Side-chain replacements in a minibinder for a bacterial NADH dehydrogenase

The binder covered a largely helical surface of a bacterial NADH dehydrogenase, where aromatic and aliphatic side chains lay among polar groups and neighboring loops. All structures and effects on binding described here were computed, and none has been checked by experiment.

The target sequence, possibly a single domain of the enzyme: MGETPNLQELLRDWPDRPDSLIPVLQEIQDQFHYLPEPALREVAGHLRVPLSEVFHVATFYNCFSLEPVGRHLVQVCLGTACHVRGAPRVLDRLLRDLRLGTPGTTADFEFTLRTVRCMGCCGLAPVARVDANTYPHLTQAKVPGLLKKYRRKEQAQAAD

The starting design, a minibinder of 89 residues: SLRERRLRRIKRLEKRADELIEKLEELRKEAREKFPWLSDKMVKWARKQLEKQIELDEKYADIISPDILEEKLNILEKFLKDLREKAKN

Backbone model:
Amino acid sequence: MGETPNLQELLRDWPDRPDSLIPVLQEIQDQFHYLPEPALREVAGHLRVPLSEVFHVATFYNCFSLEPVGRHLVQVCLGTACHVRGAPRVLDRLLRDLRLGTPGTTADFEFTLRTVRCMGCCGLAPVARVDANTYPHLTQAKVPGLLKKYRRKEQAQAAD
Amino acid sequence: SLRERRLRRIKRLEKRADELIEKLEELRKEAREKFPWLSDKMVKWARKQLEKQIELDEKYADIISPDILEEKLNILEKFLKDLREKAKN
Repeated sequence: MGETPNLQELLRDWPDRPDSLIPVLQEIQDQFHYLPEPALREVAGHLRVPLSEVFHVATFYNCFSLEPVGRHLVQVCLGTACHVRGAPRVLDRLLRDLRLGTPGTTADFEFTLRTVRCMGCCGLAPVARVDANTYPHLTQAKVPGLLKKYRRKEQAQAAD
Repeated sequence: SLRERRLRRIKRLEKRADELIEKLEELRKEAREKFPWLSDKMVKWARKQLEKQIELDEKYADIISPDILEEKLNILEKFLKDLREKAKN
């Protein structure tokens, strides 16, 4: 579709001033359901905010605006390099191990899983972040170990 | 009780939230030219996000821990620290 919302039309509705940044990010999130890297590049040009600052604010926005937010935020990169090197399989394993049908927050509020796209991280692919920690060269086999670092074990449920 | 303990922790976190929002507002006023995207709309949005999380944690204090609120405060604090460092340059 138009199916893909037209970013240029969206940006025309917003003044080309830097103080439009948060509202523009909110509208991109509402229409695209994530913040695509190409969109962030266009936002930087339109609002005349340096690209590095737009990325910094967008990262903050993504981490800060989740509702409900799980105790740990897991972000999986689905950028082109990560996709070619198997990020979709890593995402599928994460969804299964977290018992999620789609990226979101687990029922026990331990994890919020999101997908992100980032530019130019070829050497780290596939990469995920948990909170502030980066986990490069991630594989399906490494997912259980990654999650175990952040899970709490409930001793009362061991007999179930 | 667990709920009473969590409500006391939420109150401490709310005070920390107020302090961090004040620091964000101070930065907005002091560094307008360096961070023109840091608007009063952004500060109001950030305050609203914390208020929503506090309301949620208070409502469900017998079920969920305020760990999520604390992590959002850690994220805001790091964001402020990063911006303060950039403002020195």

Each mutant was made from the best design so far and compared with it. Residues belong to the binder unless assigned to the target.

1. W45Y replaced a tryptophan in helix 2 that lay against target residues I22, F60, Y61, F64 and S65. Computed binding fell sharply, and the mutant could not be placed reliably on the target. With the surrounding residues unchanged, the smaller ring may have covered this broad patch too poorly. The starting design was retained.

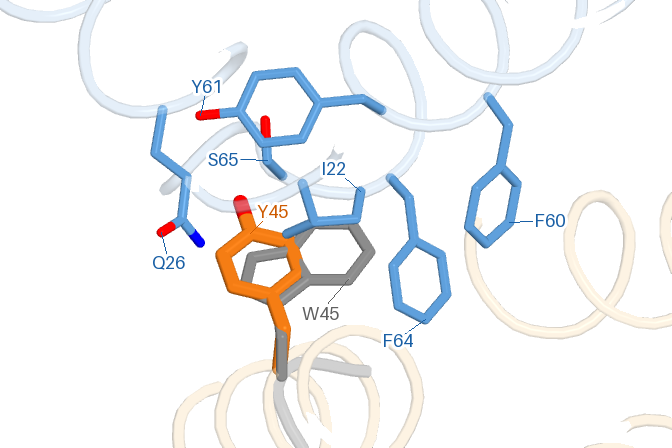
W45Y near target I22, F60, Y61, F64 and S65, with the old side chain in gray, the new one in orange and target residues in blue. Each close-up shows one of several predicted models, with close polar atoms joined by dashes; the text counts only contacts that most of the models share.

2. L56I/I64T/L83G altered two loop residues and one in helix 3, which only grazed target P68, F109 and H56, respectively. The combination was predicted to diminish binding greatly and gave no dependable complex. Such marginal contacts hardly explained the loss, although glycine might have weakened helix 3 by making its backbone more flexible.

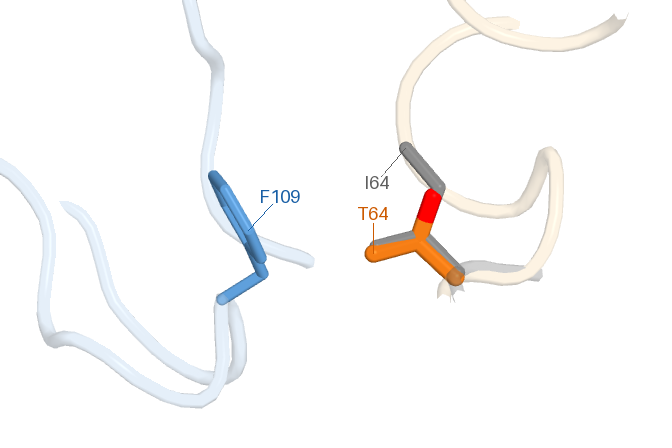
I64T beside target F109.

3. M42Y put an aromatic ring in place of a helix 2 methionine that rested on target I22 and F60. Computed binding went down steeply, leaving the binder's position uncertain. Methionine is flexible and nonpolar, whereas tyrosine may have brought a hydroxyl group into an oily site or crowded the nearby W45.

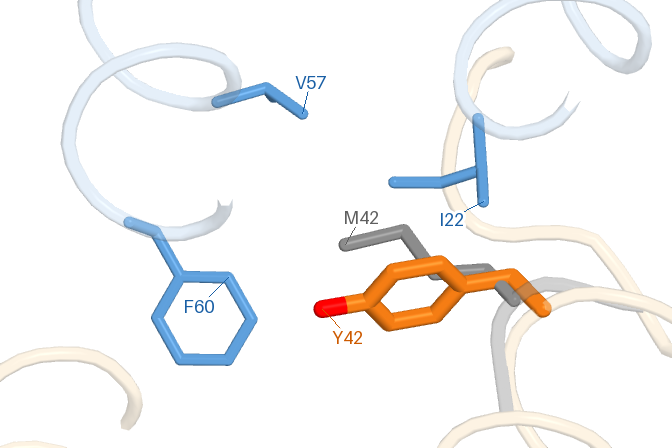
M42Y with target I22, V57 and F60.

4. In R32G/W45F/K72A/F79Y, the loop residue R32 had no lasting target contact, while W45 covered the patch around target F60 and Y61. In helix 3, K72 lay on target F64 and hydrogen-bonded to the backbone of target L66, and F79 touched target H56, V57 and F60. A large drop in binding was predicted, with no trustworthy arrangement of the two chains. Shrinking W45, removing the lysine's amino group or adding a hydroxyl to F79 could each have contributed.

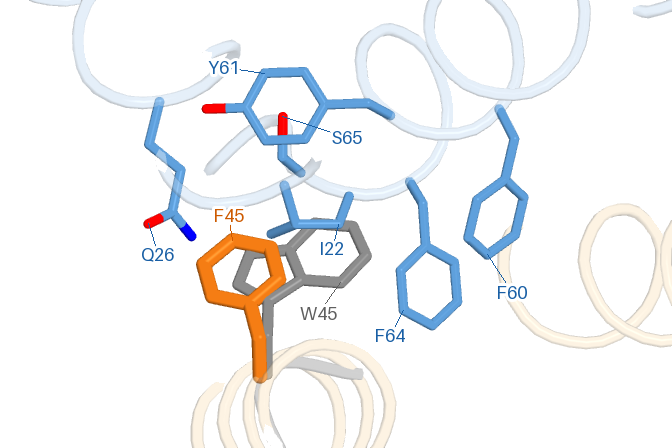
W45F among target I22, F60, Y61, F64 and S65.

5. Q49R/L50F/K72R/K86D changed three residues that touched target F64, of which Q49 also reached target S65 and K72 the backbone of target L66. K86 merely brushed target H56. This mutant was predicted to diminish binding severely, and no convincing complex emerged. Three larger side chains may have overcrowded the space around F64, but their effects could not be separated. The starting design remained the best so far.

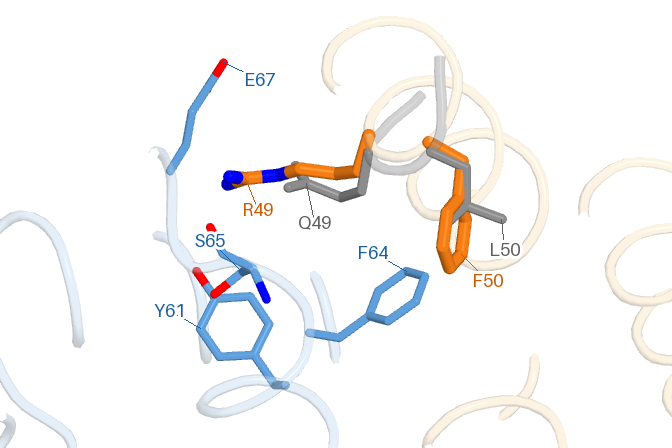
Q49R and L50F near target Y61, F64, S65 and E67.

6. M42F/W45Y/D82E changed both helix 2 residues that touched target I22 and F60, including the tryptophan that extended to target Y61, F64 and S65. It also lengthened a helix 3 aspartate lying against target H56. Computed binding went up, and this became the best design so far. F42 kept the methionine's partners, Y45 settled on target I22, Y61 and F64, and E82 formed a hydrogen bond to target H56, although W37 lost touch with target V49. Because W45Y alone had been harmful, its effect evidently depended on the accompanying replacements. Perhaps a larger residue at 42 complemented a smaller one at 45, or the longer reach of glutamate helped secure helix 3.

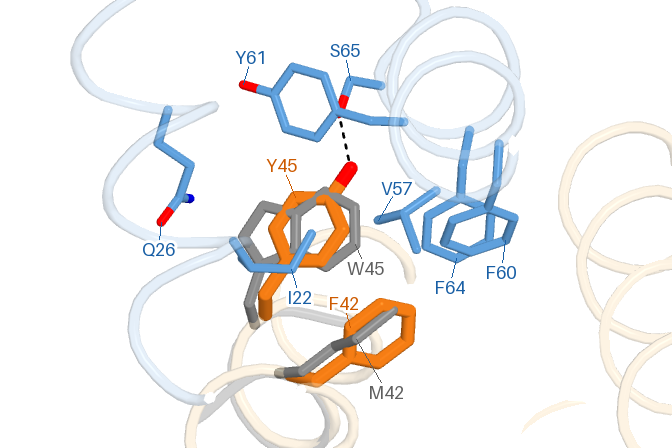
W45Y and M42F with target I22, V57, F60, Y61 and F64.

7. Y45W restored tryptophan where the tyrosine touched target I22, Y61 and F64, leaving F42 and E82 in place. The reversal was predicted to diminish binding greatly. W45 reached target F60, Y61, F64 and S65 but not I22, and the binder shifted. S39 separated from target D19, and both A46 and I75 from target F64. Tryptophan was probably too bulky alongside F42, suggesting that positions 42 and 45 had to fit as a pair. Tyrosine was kept.

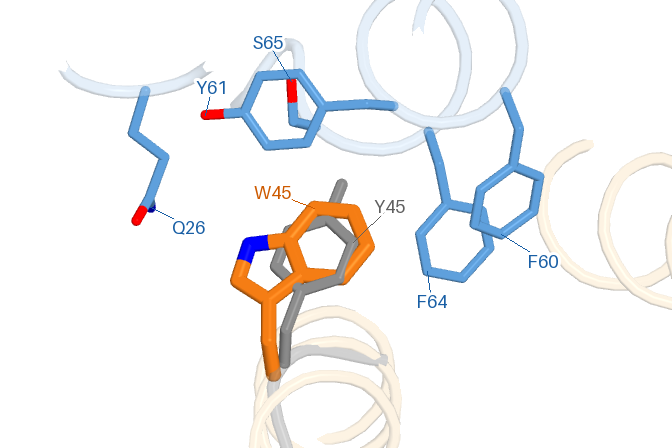
Y45W against target F60, Y61, F64 and S65.

8. Y60T shortened a loop residue of the binder that made only glancing contact with target F109. The replacement was predicted to boost binding and was carried forward. T60 rested against F109, while K72 lost a hydrogen bond it had been making to the backbone of target F64. The compact threonine may have let the loop sit more comfortably, though this exchange of contacts did not clearly account for the gain.

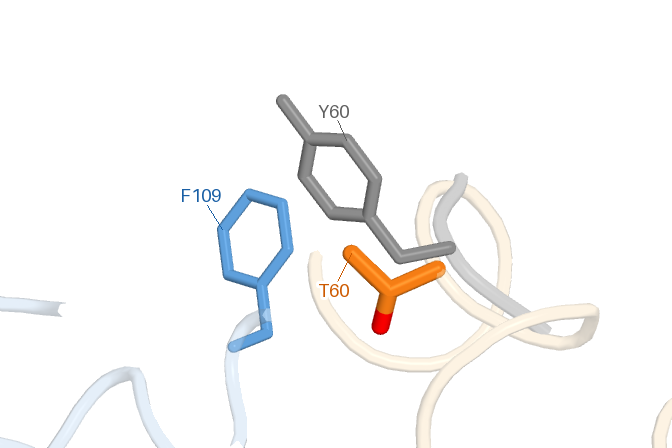
Binder replacement Y60T beside target F109.

9. A46G/I68G/L83G/K86L removed a helix 2 methyl group from target F64 and changed three residues in helix 3. I68 had no persistent partner, L83 skimmed target H56, and K86 by then hydrogen-bonded to that histidine. Computed binding dropped heavily, and the model gave no reliable placement. Three glycines could have destabilized the helices, and leucine could not supply the lysine's hydrogen bond.

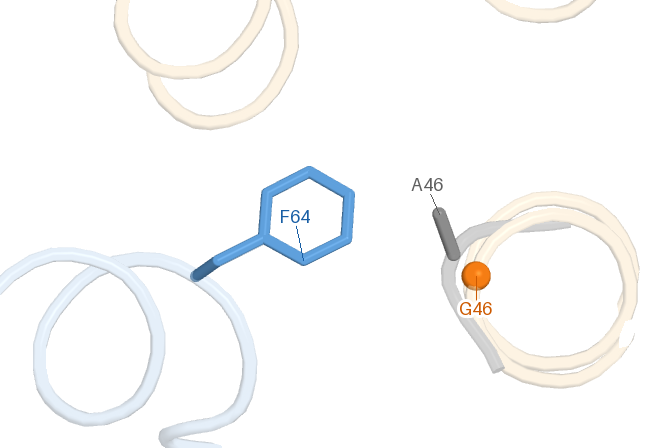
A46G next to target F64.

10. A46Y/L50F/D67Q/I68Q enlarged two helix 2 residues lying on target F64 and changed two in helix 3 that had no regular target contact. The prediction was for much diminished binding, without a credible complex. Two added rings may have left too little room for F64. L50F had also been present in mutant 5, but neither mutant isolated its effect.

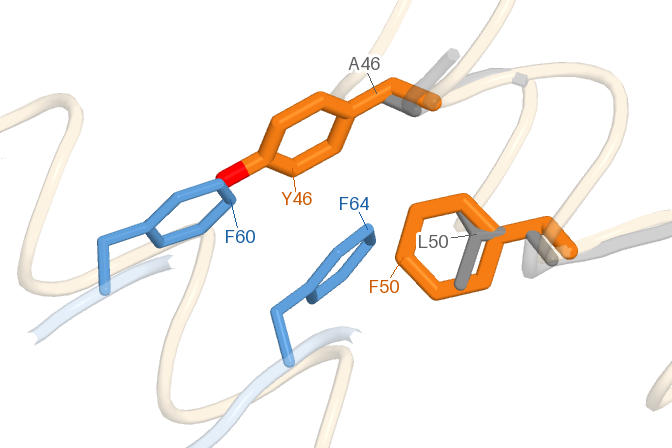
A46Y and L50F near target F60 and F64.

11. S65D introduced a negative charge at a binder loop position with no sustained target contact. Computed binding was essentially unchanged. D65 likewise found no steady partner, which probably explained the tolerance. The hydrogen bond from K72 to the backbone of target F64 returned without evident benefit, and the replacement was not kept.

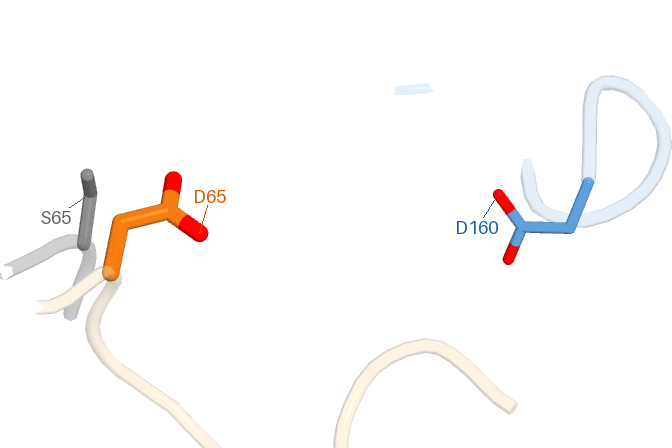
Binder replacement S65D with target D160.

12. L2A/S39V/K41Y/E82M involved a helix 1 leucine with no stable target contact, a loop serine on target D19, a helix 2 lysine near the like charge of target R17, and the glutamate hydrogen-bonded to target H56. Computed binding went down by a wide margin. V39 still touched D19, and Y41 lay against target I22 and Q26, hydrogen-bonding to the latter. M82 touched H56 but lost the hydrogen bond. The binder shifted, and although K72 regained its bond to the backbone of target F64, Y45 and I75 left that residue and T60 left target F109. The new contacts at the edge apparently could not make up for disturbed packing at the center.

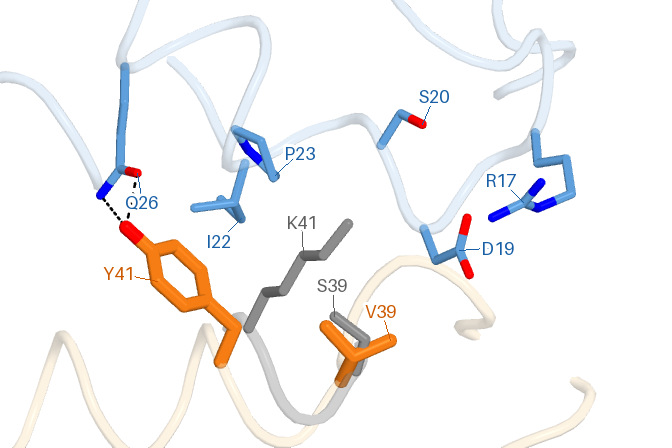
K41Y and S39V near target R17, D19, I22 and Q26.

13. I63D replaced a loop isoleucine that lay on target F109 and made a backbone hydrogen bond to target R152. The change was predicted to leave binding about the same. D63 formed salt bridges with target R71 and R152, and Y45 gained contact with target Q26, but T60 lost F109. The charge pairs may only have repaid the lost nonpolar contact and the cost of drawing charged groups out of water. Isoleucine was retained.

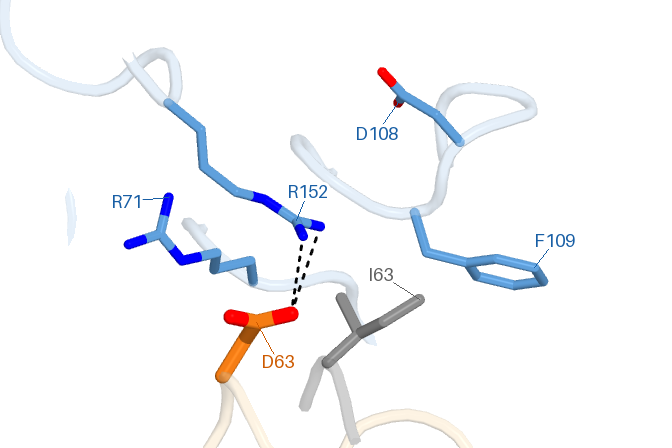
I63D with target R71, F109 and R152.

14. A46S added a hydroxyl group to the helix 2 alanine that faced target F64. Small as it was, the replacement was predicted to diminish binding drastically, and the binder had no well-defined position. A polar group pressed against a phenyl ring would probably give up its hydrogen bonds to water and receive little in return.

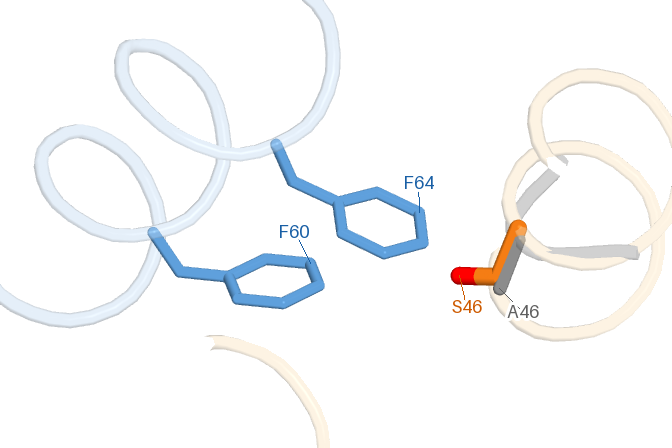
A46S near target F60 and F64.

15. L50N/L56K/F79L/E82P altered L50 on target F64, the loop residue L56, then without a steady partner, F79 on target H56, V57 and F60, and E82 with its hydrogen bond to H56. Computed binding declined sharply, and no reliable complex was obtained. Plausible causes included a polar amide against F64, reduced coverage by leucine at 79, and a proline disrupting helix 3. The design from mutant 8 remained the best so far.

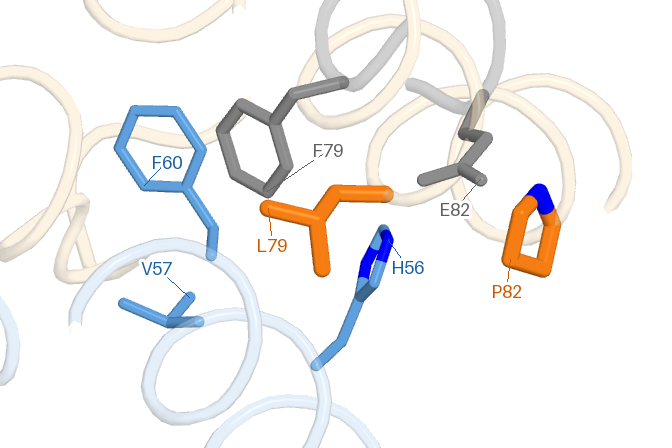
F79L and E82P beside target H56, V57 and F60.

16. K41L/A46V/Q53K/L56Y changed the lysine near target R17, the alanine on target F64, and two loop residues without consistent target contacts. Together the replacements were predicted to boost binding, and all were carried forward. L41 lightly touched target D19 and P23, V46 lay against F64, and neither K53 nor Y56 found a lasting partner. K72 recovered its hydrogen bond to the F64 backbone, while T60 lost target F109, so that contact was apparently dispensable. Relief of charge repulsion at 41 and a fuller nonpolar fit at 46 were reasonable explanations, but neither was tested alone.

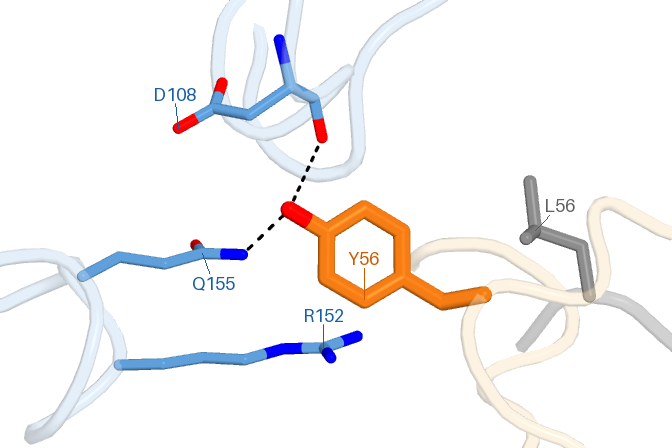
L56Y with target D108, R152 and Q155.

17. S39T/D67H/I75H replaced the loop serine on target D19 and two helix 3 residues: D67, which just reached target D131, and I75, which lay against target F60, C63 and F64. Computed binding went far down, with the binder's placement left in doubt. A polar imidazole in the nonpolar site of I75 was a likely cause, although the other replacements may have shared in the loss.

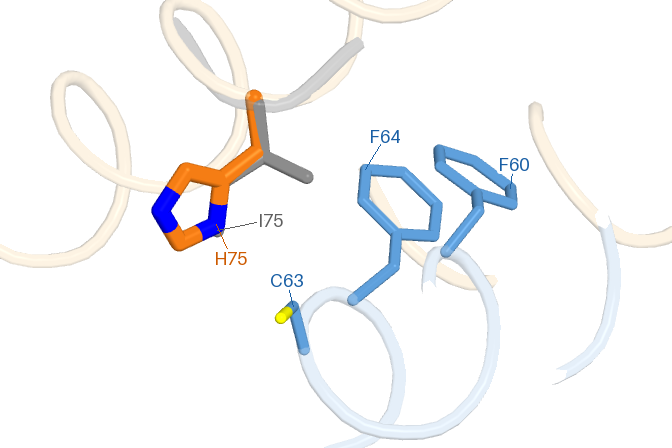
I75H against target F60, C63 and F64.

The best design overall was mutant 16, which carried K41L/M42F/W45Y/A46V/Q53K/L56Y/Y60T/D82E. Its interface was modeled with confidence, and its predicted binding was far stronger than that of the starting design.

Its sequence: SLRERRLRRIKRLEKRADELIEKLEELRKEAREKFPWLSDLFVKYVRKQLEKKIEYDEKTADIISPDILEEKLNILEKFLKELREKAKN

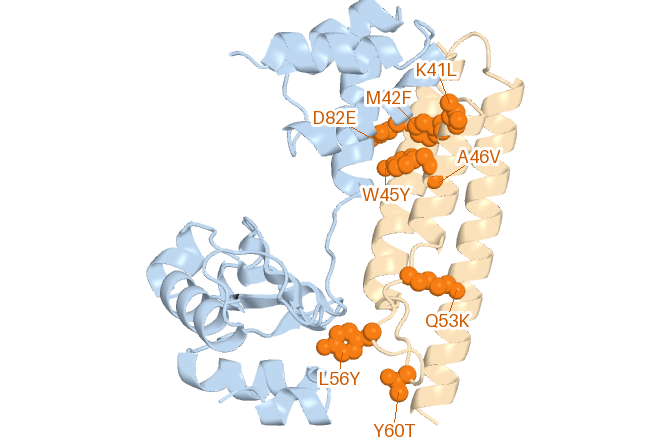
The whole final complex, with the target in pale blue, the binder in pale orange and side chains that differ from the start as orange spheres.

The predictions favored close, mostly nonpolar packing by helices 2 and 3 around target F60 and F64. F42, I75, L76 and F79 covered F60, while Y45, V46, Q49, L50, K72 and I75 surrounded F64. Positions 42 and 45 did best as phenylalanine and tyrosine together, with Y45 also touching target I22, Q26 and Y61 and hydrogen-bonding to target S65. Position 46 suited a small nonpolar side chain, alanine or valine.

At the rim, the favored design placed P36 and W37 on target P18, S39 on target D19, and an uncharged residue at 41, near target R17. Its polar links ran from K52 to target E67, from K72 to the backbone of target F64, and from E82 and K86 to target H56, though none of these was tested singly.

The predictions argued against serine at 46, tyrosine at 42 alongside W45, and changing position 45 without regard to 42. Less directly, from combined replacements, they disfavored extra rings or newly polar groups crowded against target F64, and glycine or proline within the helices. Added salt bridges at the periphery brought no computed gain, so the fit around the target's two central phenylalanines appeared to be the first thing to preserve.